The target is a DUF7832 domain-containing protein from Streptococcus: MLQTNKRAAFHLSIFVAWLAKHDFLNPQSDGFNLKGIQKLKNETITGTDYLFKHLDKKLYSTDISDILLPFISDFYEDFMDFYYTVLVDDVARTEFDWKIYHLVEDDIDEMFSQYQTHIRQ

The starting design is a minibinder of 94 residues: MPEPSASARREGDRIVFEVSPGDEALLRLIARVLERGGGEEILAALITAEGVTREEFERLLEALPRELFESEEERERVFEVLRRMYVRAKRRQQ

Predicted starting complex, target first:
């Protein structure tokens, strides 16, 4: 039986790793940890490790750079929908794995790029 | 005005990004489909929603085997999530 908490944490774990790699974690937040962010960038811990250790299993808007907040409201719902499509295609992917992160990173980057283009207009 | 995402809620001056009860119900359904089999094609069609009219979508919801659900309450939670996903998918296609 798959553990619901690990499955539920997977999408946030992916997003946290993405935020850290692009320097979108808010330095003023209690969840900001320089050492943990460097470990994420070096891929020596997982997004789940950071989420559980430094964010207490929750991601708040105050953990995220203010520049990103308008994007997050729309992006998070679309990411959840995308996450469900990944699960029905390959349901063995229930835990954070850097290989899985890199498979989905391009999609997240594209969503963000389109958002930046829309805002600059 | 549409409601905020079921996976994000307001908590004071902050928004928290978390797994909603509906998301937990859908994740449990997906796990049961994998473990027991049955309903895979119906569930995939509901989640992707490509080329599916609203009438076809509702028929697919009713076609999900009742045995996949632990209770009617769980079924209703899953249907609510899938319906909201359908609405978002159609908005993205406009």
């Amino acid at each position: 039986m798959l553990q619901t908490n690990k499955r539920a944490a997977f999408h946030l774990s992916i997003f946290v790793a993405w935020l850290a790699k692009h320097d979108f974690l808010n330095p003023q937040s209690d969840g900001f940890n320089l050492k943990g962010i460097q470990k994420l960038k070096n891929e020596t811990i997982t997004g789940t490790d950071y989420l559980f250790k430094h964010l207490d299993k929750k991601l708040y808007s105050t953990d995220i750079s203010d520049i990103l907040l308008p994007f997050i409201s729309d992006f998070y719902e679309d990411f959840m929908d995308f996450y469900y499509t990944v699960l029905v295609d390959d349901v063995a992917r229930t835990e954070f794995d850097w290989k899985i992160y890199h498979l989905v990173e391009d999609d997240i980057d594209e969503m963000f790029s389109q958002y930046q283009t829309h805002i600059r207009q | 005005m549409p409601e905020p995402s079921a996976s994000a809620r307001r908590e004071g001056d902050r928004i928290v990004f978390e797994v909603s009860p509906g998301d937990e119900a859908l994740l449990r359904l997906i796990a049961r489909v994998l473990e027991r089999g049955g309903g895979e094609e119906i569930l995939a069609a509901l989640i992707t929603a490509e080329g599916v009219t609203r009438e076809e979508f509702e028929r697919l919801l009713e076609a999900l085997p009742r045995e996949l659900f632990e209770s009617e309450e769980e079924r209703e939670r899953v249907f609510e999530v899938l319906r909201r996903m359908y609405v978002r998918a159609k908005r993205r296609q406009q």

The site has three kinds of surface. A target loop, K58 to T62, offers backbone hydrogen bonds to the binder's second strand, beside a hydrophobic patch that includes target I72 and Y76. Target Y84, T85, L87 and V88 form a largely nonpolar helical face that meets the binder's first two helices. Acidic target residues E77, D78 and D81 face arginines on the binder's fourth helix.

All structures and outcomes here are computed, with each replacement judged from a modelled interface and none measured. Each trial alters the template, meaning the best design so far.

## Trial 1: S5R and I30R

With S5R in the binder's opening loop and I30R in its first helix, computed binding goes down. In the template, S5 lies against target E77 and I30 against target L87. The variant cannot be placed reliably, so its contacts are unknown. A charge at position 30 may suit the nonpolar face poorly, but either replacement could be responsible. The starting design remains the template.

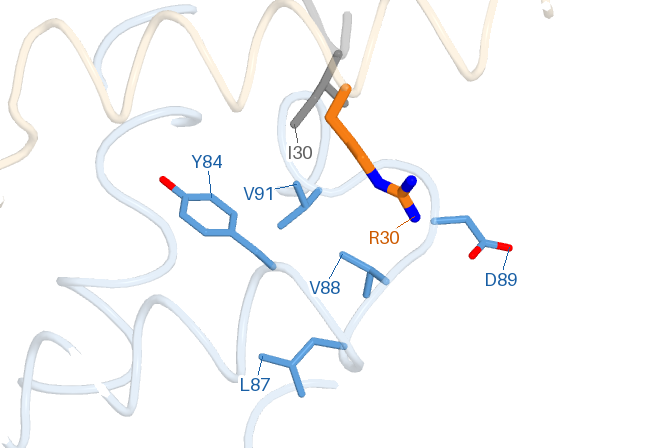
I30R is shown with target Y84, L87 and V88, with the old side chain gray, the new one orange and target residues blue. In every panel, a dashed line is a polar contact in that particular model; the description keeps to bonds found in a majority of the models.

## Trial 2: L34K

With L34K in the first helix, computed binding goes up. The leucine touches target V91, whereas the lysine lies along target V88 and donates a hydrogen bond to its backbone. Lysine probably suits this end of the target helix because its hydrocarbon stem can cover a nonpolar side chain while its amino group reaches a carbonyl. L34K enters the template.

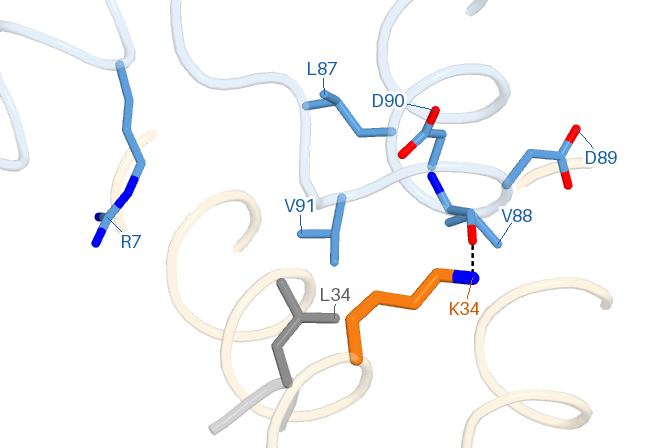
L34K is shown with target R7 and the stretch from L87 to V91.

## Trial 3: R14K and I30V

Pairing R14K in the second strand with I30V in the first helix leaves computed binding about the same. Lysine keeps the arginine's contacts with target Y60 and T62. The shorter valine still reaches target L87 but loses Y84. New contacts elsewhere may compensate: binder D23 meets target Y84, binder L27 meets target H11, and binder S7 hydrogen-bonds to target E77. Neither replacement is kept.

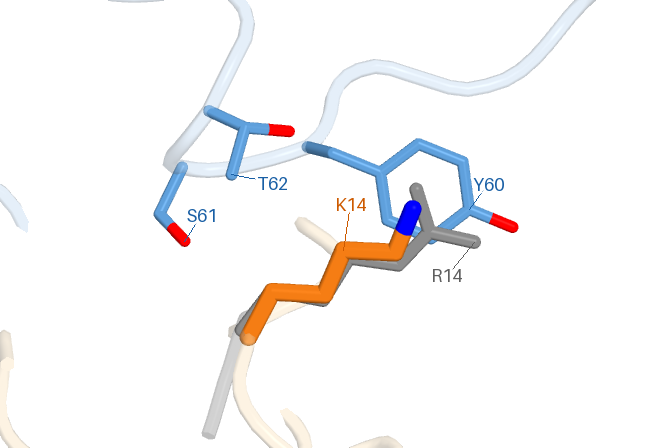
R14K is shown beside target Y60, S61 and T62.

## Trial 4: A44E

A44E, in the second helix, roughly matches the template in silico. Both side chains touch target V88, and the glutamate also brings its negative charge near target D89. Any repulsion appears to be small or offset, perhaps by an added contact between binder D23 and target Y84. The template retains alanine.

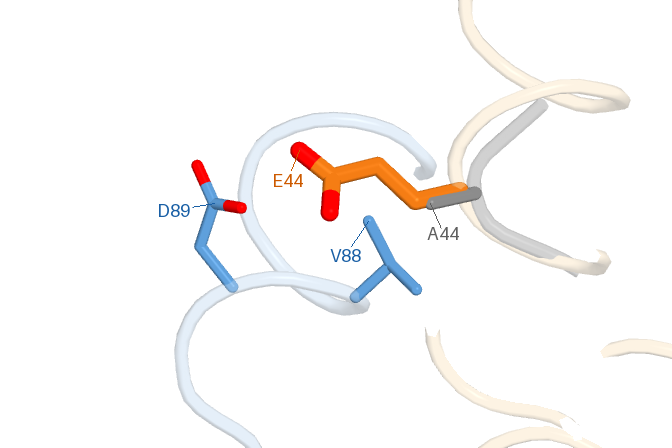
A44E is shown with target V88 and D89.

## Trial 5: R9M

The R9M variant is about as likely to bind as the template, by the model. Neither residue at this first-strand position holds a consistent contact with the target, which may be why removing the charge matters little. Arginine stays.

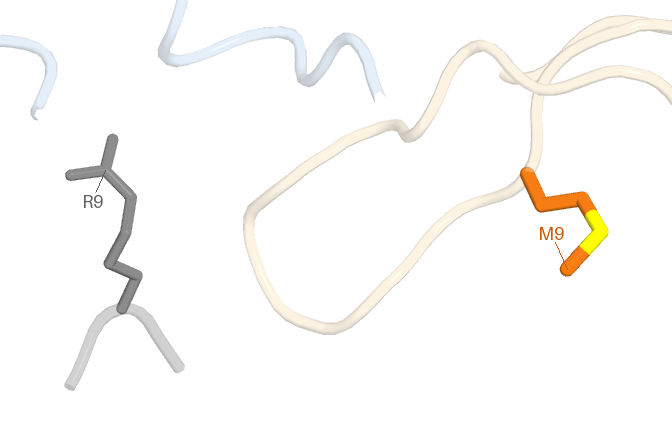
R9M is shown with the old binder laid onto the new pose and no target residue near enough to draw.

## Trial 6: I15N

Computed binding holds steady with I15N in the second strand. Both residues hydrogen-bond to target S61 through their own backbone, an interaction that a polar side chain can support as readily as a nonpolar one. Binder I30 loses contact with target Y84 at no evident net cost. The replacement is not carried forward.

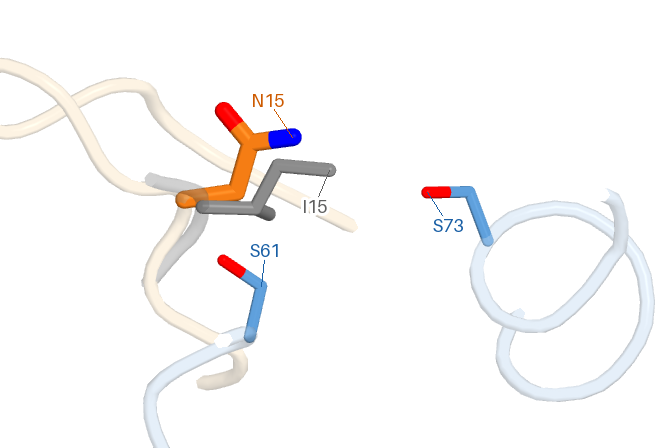
I15N is shown with target S61 and S73.

## Trial 7: E18S and V19I

The variant carrying E18S and V19I, in the loop after the second strand, underperforms in silico. E18 makes a backbone hydrogen bond to target Y76, while serine only grazes target H11 and Y76. Isoleucine retains the valine's contacts with target A8 and H11. The lost hydrogen bond is a plausible cause, although extra bulk at position 19 cannot be excluded. Both replacements are dropped.

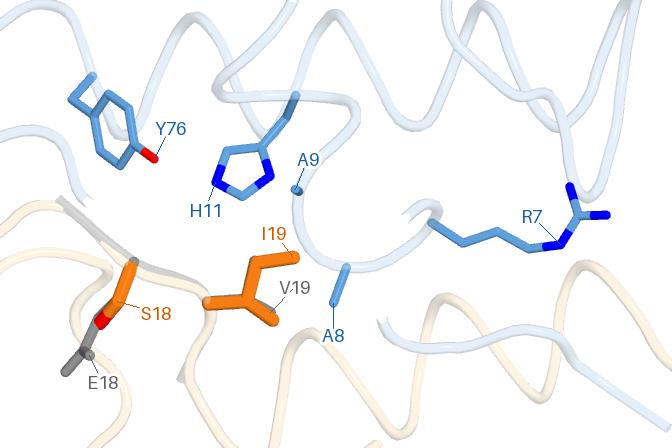
V19I and E18S are shown with target R7, A8, A9, H11 and Y76.

## Trial 8: I30E and K34Q

When I30E and K34Q are made together in the first helix, computed binding goes down sharply. In the template, I30 rests against target Y84 and L87, and K34 engages the side chain and backbone of target V88. The variant has no dependable modelled position. Burying a carboxylate on this face would be costly, and glutamine may lack lysine's reach, but their effects cannot be separated. The template stands.

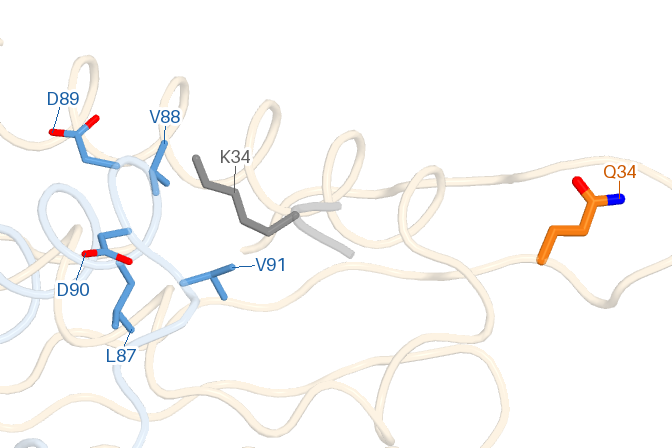
K34Q is shown near target L87 to V91, with the variant laid onto the earlier design's pose.

## Trial 9: E41R

E41R reverses a charge in the second helix, and computed binding is essentially unchanged. Neither side chain makes a lasting contact with the target, so this position seems to contribute little to recognition. The template keeps glutamate.

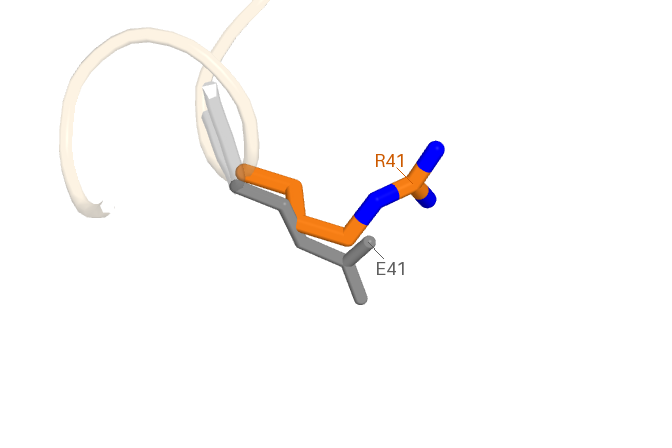
E41R is shown with no target residue close enough to draw.

## Trial 10: F17V and R28Q

F17V in the second strand and R28Q in the first helix make the design less likely to bind, by the model. The phenylalanine nestles among target L59, Y60, S61, I64, I72 and Y76. Valine preserves the backbone hydrogen bond to L59 but otherwise reaches only Y76. Glutamine gives up a glancing contact with target T4, and binder K34 no longer lies against target V88. An underfilled hydrophobic patch is the likeliest explanation, though F17V is not tested alone. Neither replacement is kept.

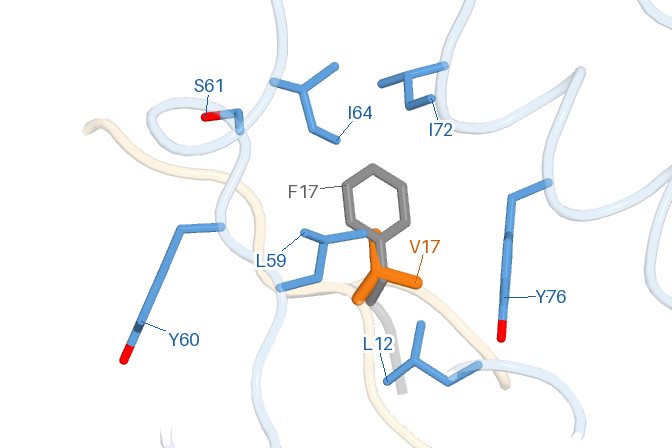
F17V is shown among target L59, Y60, I64, I72 and Y76.

## Trial 11: K34M and R88D

With K34M in the first helix and R88D in the fourth, the design underperforms by a wide margin in silico. Its placement is too uncertain to assign new contacts. Methionine cannot donate lysine's hydrogen bond to target V88, and aspartate would put a negative charge where arginine forms salt bridges with target E77 and D81. Either could account for the decline, and both are discarded.

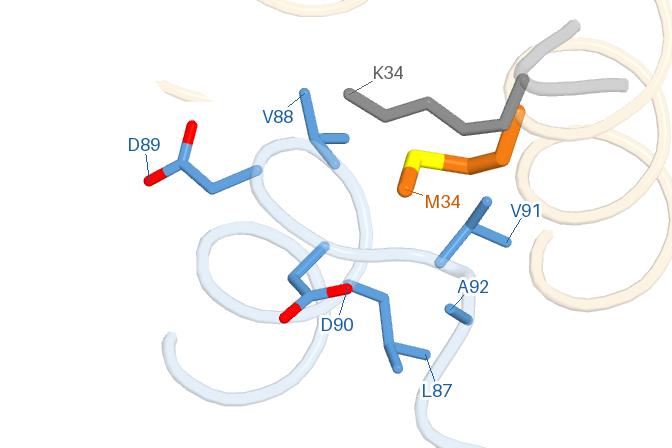
K34M is shown near target L87 to A92, with the variant laid onto the earlier design's pose.

## Trial 12: A8V and I47V

The combination of A8V in the first strand and I47V in the second helix outperforms the template in silico. Binder A8 has no stable partner, but the larger valine reaches target Y76. Position 47 loses a carbon yet still touches target Y84, T85 and V88, and binder L27 gains contact with target H11. Added nonpolar contact at Y76 may explain the gain, although the credit belongs to the pair. Both join K34 in the template.

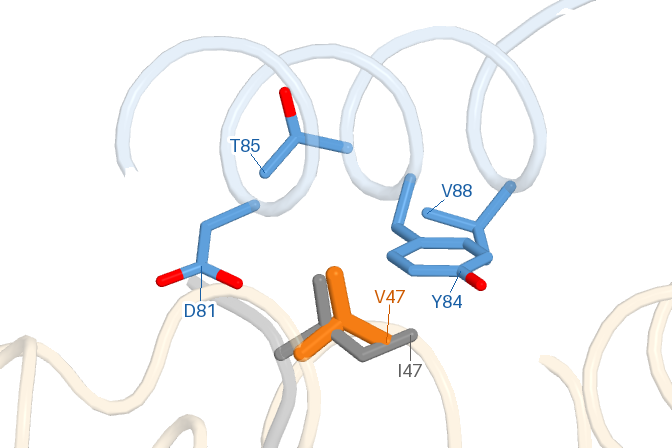
I47V is shown with target D81, Y84, T85 and V88.

## Trial 13: E3D and R88H

E3D in the opening loop and R88H in the fourth helix leave computed binding about level. Position 3 has no regular target contact in either form. Histidine stays against target E77 and trades the salt bridge with target D81 for hydrogen bonds to E77 and D78, suggesting that the acidic patch accepts other polar partners. Binder S5 and S7 release target E77 and Y76, while binder I15, E18 and L27 gain contacts. The template is unchanged.

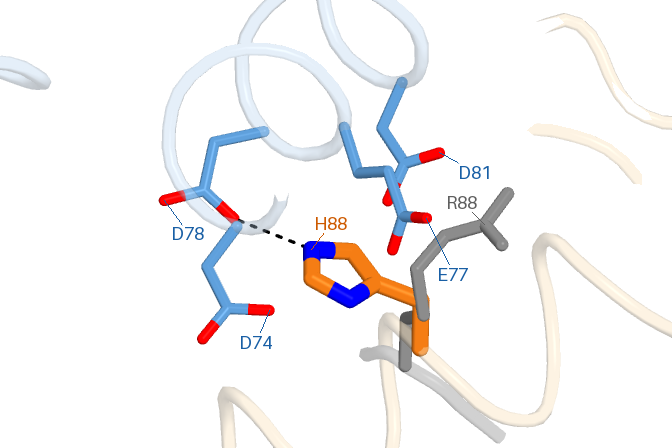
R88H is shown with target D74, E77, D78 and D81.

## Trial 14: E11D and L43G

E11D in the first strand and L43G in the second helix make the design far less likely to bind, by the model. The shorter aspartate touches target Y60 but loses the glutamate's hydrogen bond to it. Glycine removes the leucine's contact with target V88 and may also loosen the helix. Binder V47 loses target Y84, binder L27 loses target H11, and binder K34 approaches the like charge of target R93. These scattered changes cannot be assigned to one replacement, and neither is retained.

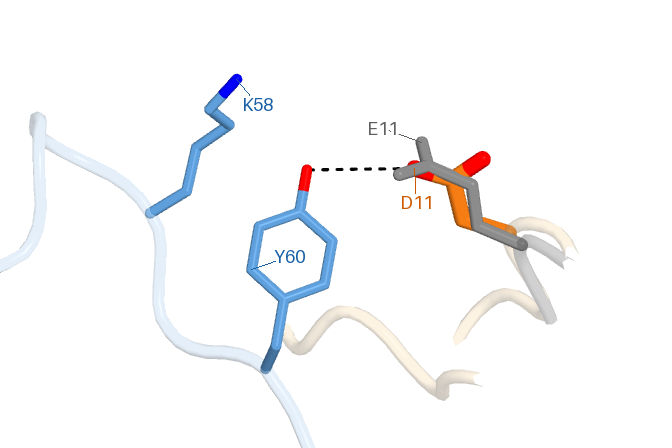
E11D is shown with target K58 and Y60.

## Trial 15: R14H

Computed binding goes down with R14H in the second strand. Arginine spans target Y60 and T62, whereas histidine touches only T62. Since lysine keeps both contacts in trial 3, the position probably favors a long, flexible side chain, though positive charge may also matter. Arginine stays.

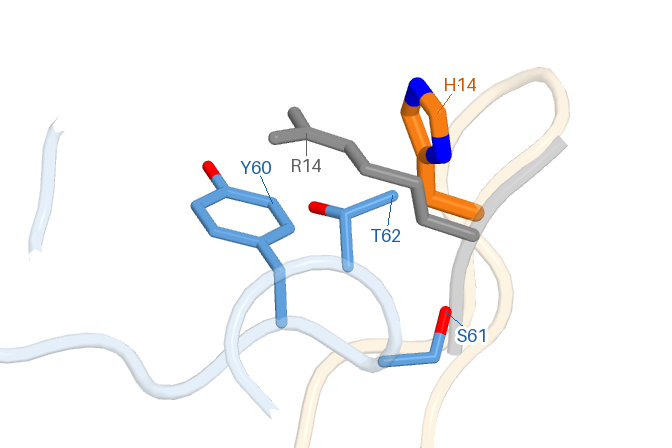
R14H is shown beside target Y60, S61 and T62.

## Trial 16: E3P and T48S

With E3P in the opening loop and T48S in the second helix, computed binding goes up sharply. Neither residue at position 3 holds onto the target, and serine loses the threonine's faint contact with target T85. Elsewhere, binder V16 gains target K58 and binder D23 gains target H11, while binder S5 and S7 release target E77 and Y76. These contacts do not explain so large a gain, although proline may help by restricting the loop. Both replacements enter the template.

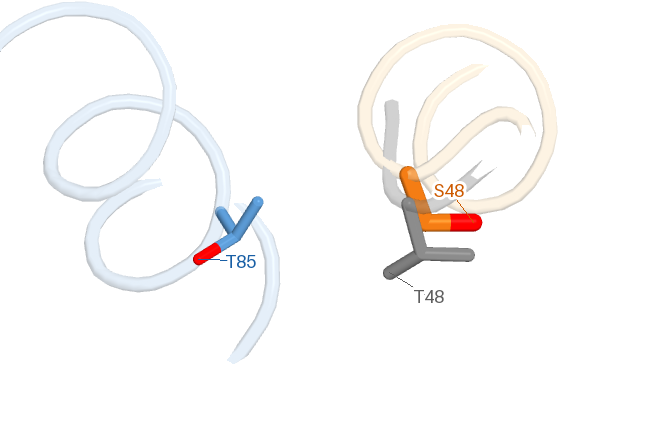
T48S is shown with target T85.

## Trial 17: P3E and K34L

P3E and K34L restore two starting residues, and the variant greatly underperforms in silico. Position 3 still has no steady partner. Lysine lies against target V88 and A92 and hydrogen-bonds to the V88 backbone, while leucine merely brushes target L87, V88 and A92. Binder I30 loses target Y84, and binder D23 shifts from target H11 to M80. The result agrees with the benefit of lysine in trial 2 but does not isolate proline's share. The template stands.

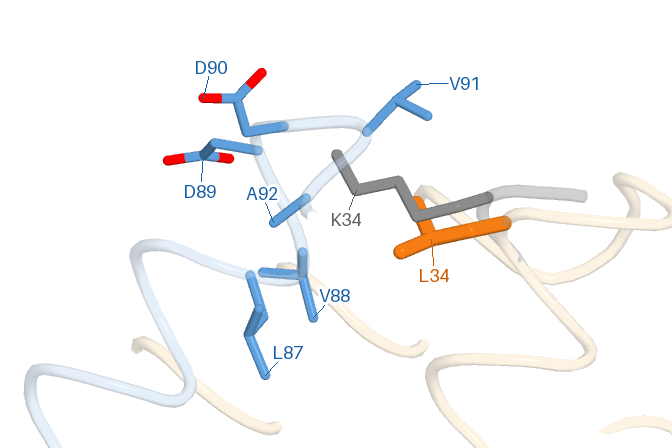
K34L is shown with the target stretch from L87 to A92.

## What the target favors

The best design comes from trial 16 and carries E3P, A8V, L34K, I47V and T48S: MPPPSASVRREGDRIVFEVSPGDEALLRLIARVKERGGGEEILAALVSAEGVTREEFERLLEALPRELFESEEERERVFEVLRRMYVRAKRRQQ

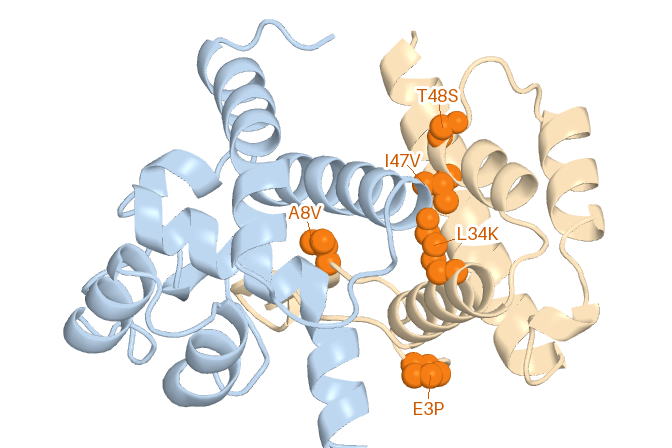
The final complex is shown with the target pale blue, the binder pale orange and side chains that differ from the start as orange spheres.

Along the target's K58 to T62 loop, the predictions favor backbone pairing through binder positions 15 and 17. Position 15 accepts isoleucine or asparagine, whereas position 17 appears to need a large hydrophobic group such as phenylalanine. A long basic side chain suits binder position 14, and valine at binder position 8 adds cover for target Y76.

On the helical face around target Y84 and V88, they favor nonpolar side chains at binder positions 30, 43 and 47, bordered by lysine at 34, the only gain traced to a single replacement. Opposite the acidic patch, they favor arginine or histidine at binder position 88, beside the modelled salt bridges of the untested binder R92. Binder P3 and S48 are favored as a pair, for reasons that remain unclear.

The predictions argue against histidine at binder position 14. Less certainly, since the evidence comes from paired replacements, they also argue against a charge at 30, an acid at 88, small side chains at 17 or 43, and disturbing the loop at 18 and 19.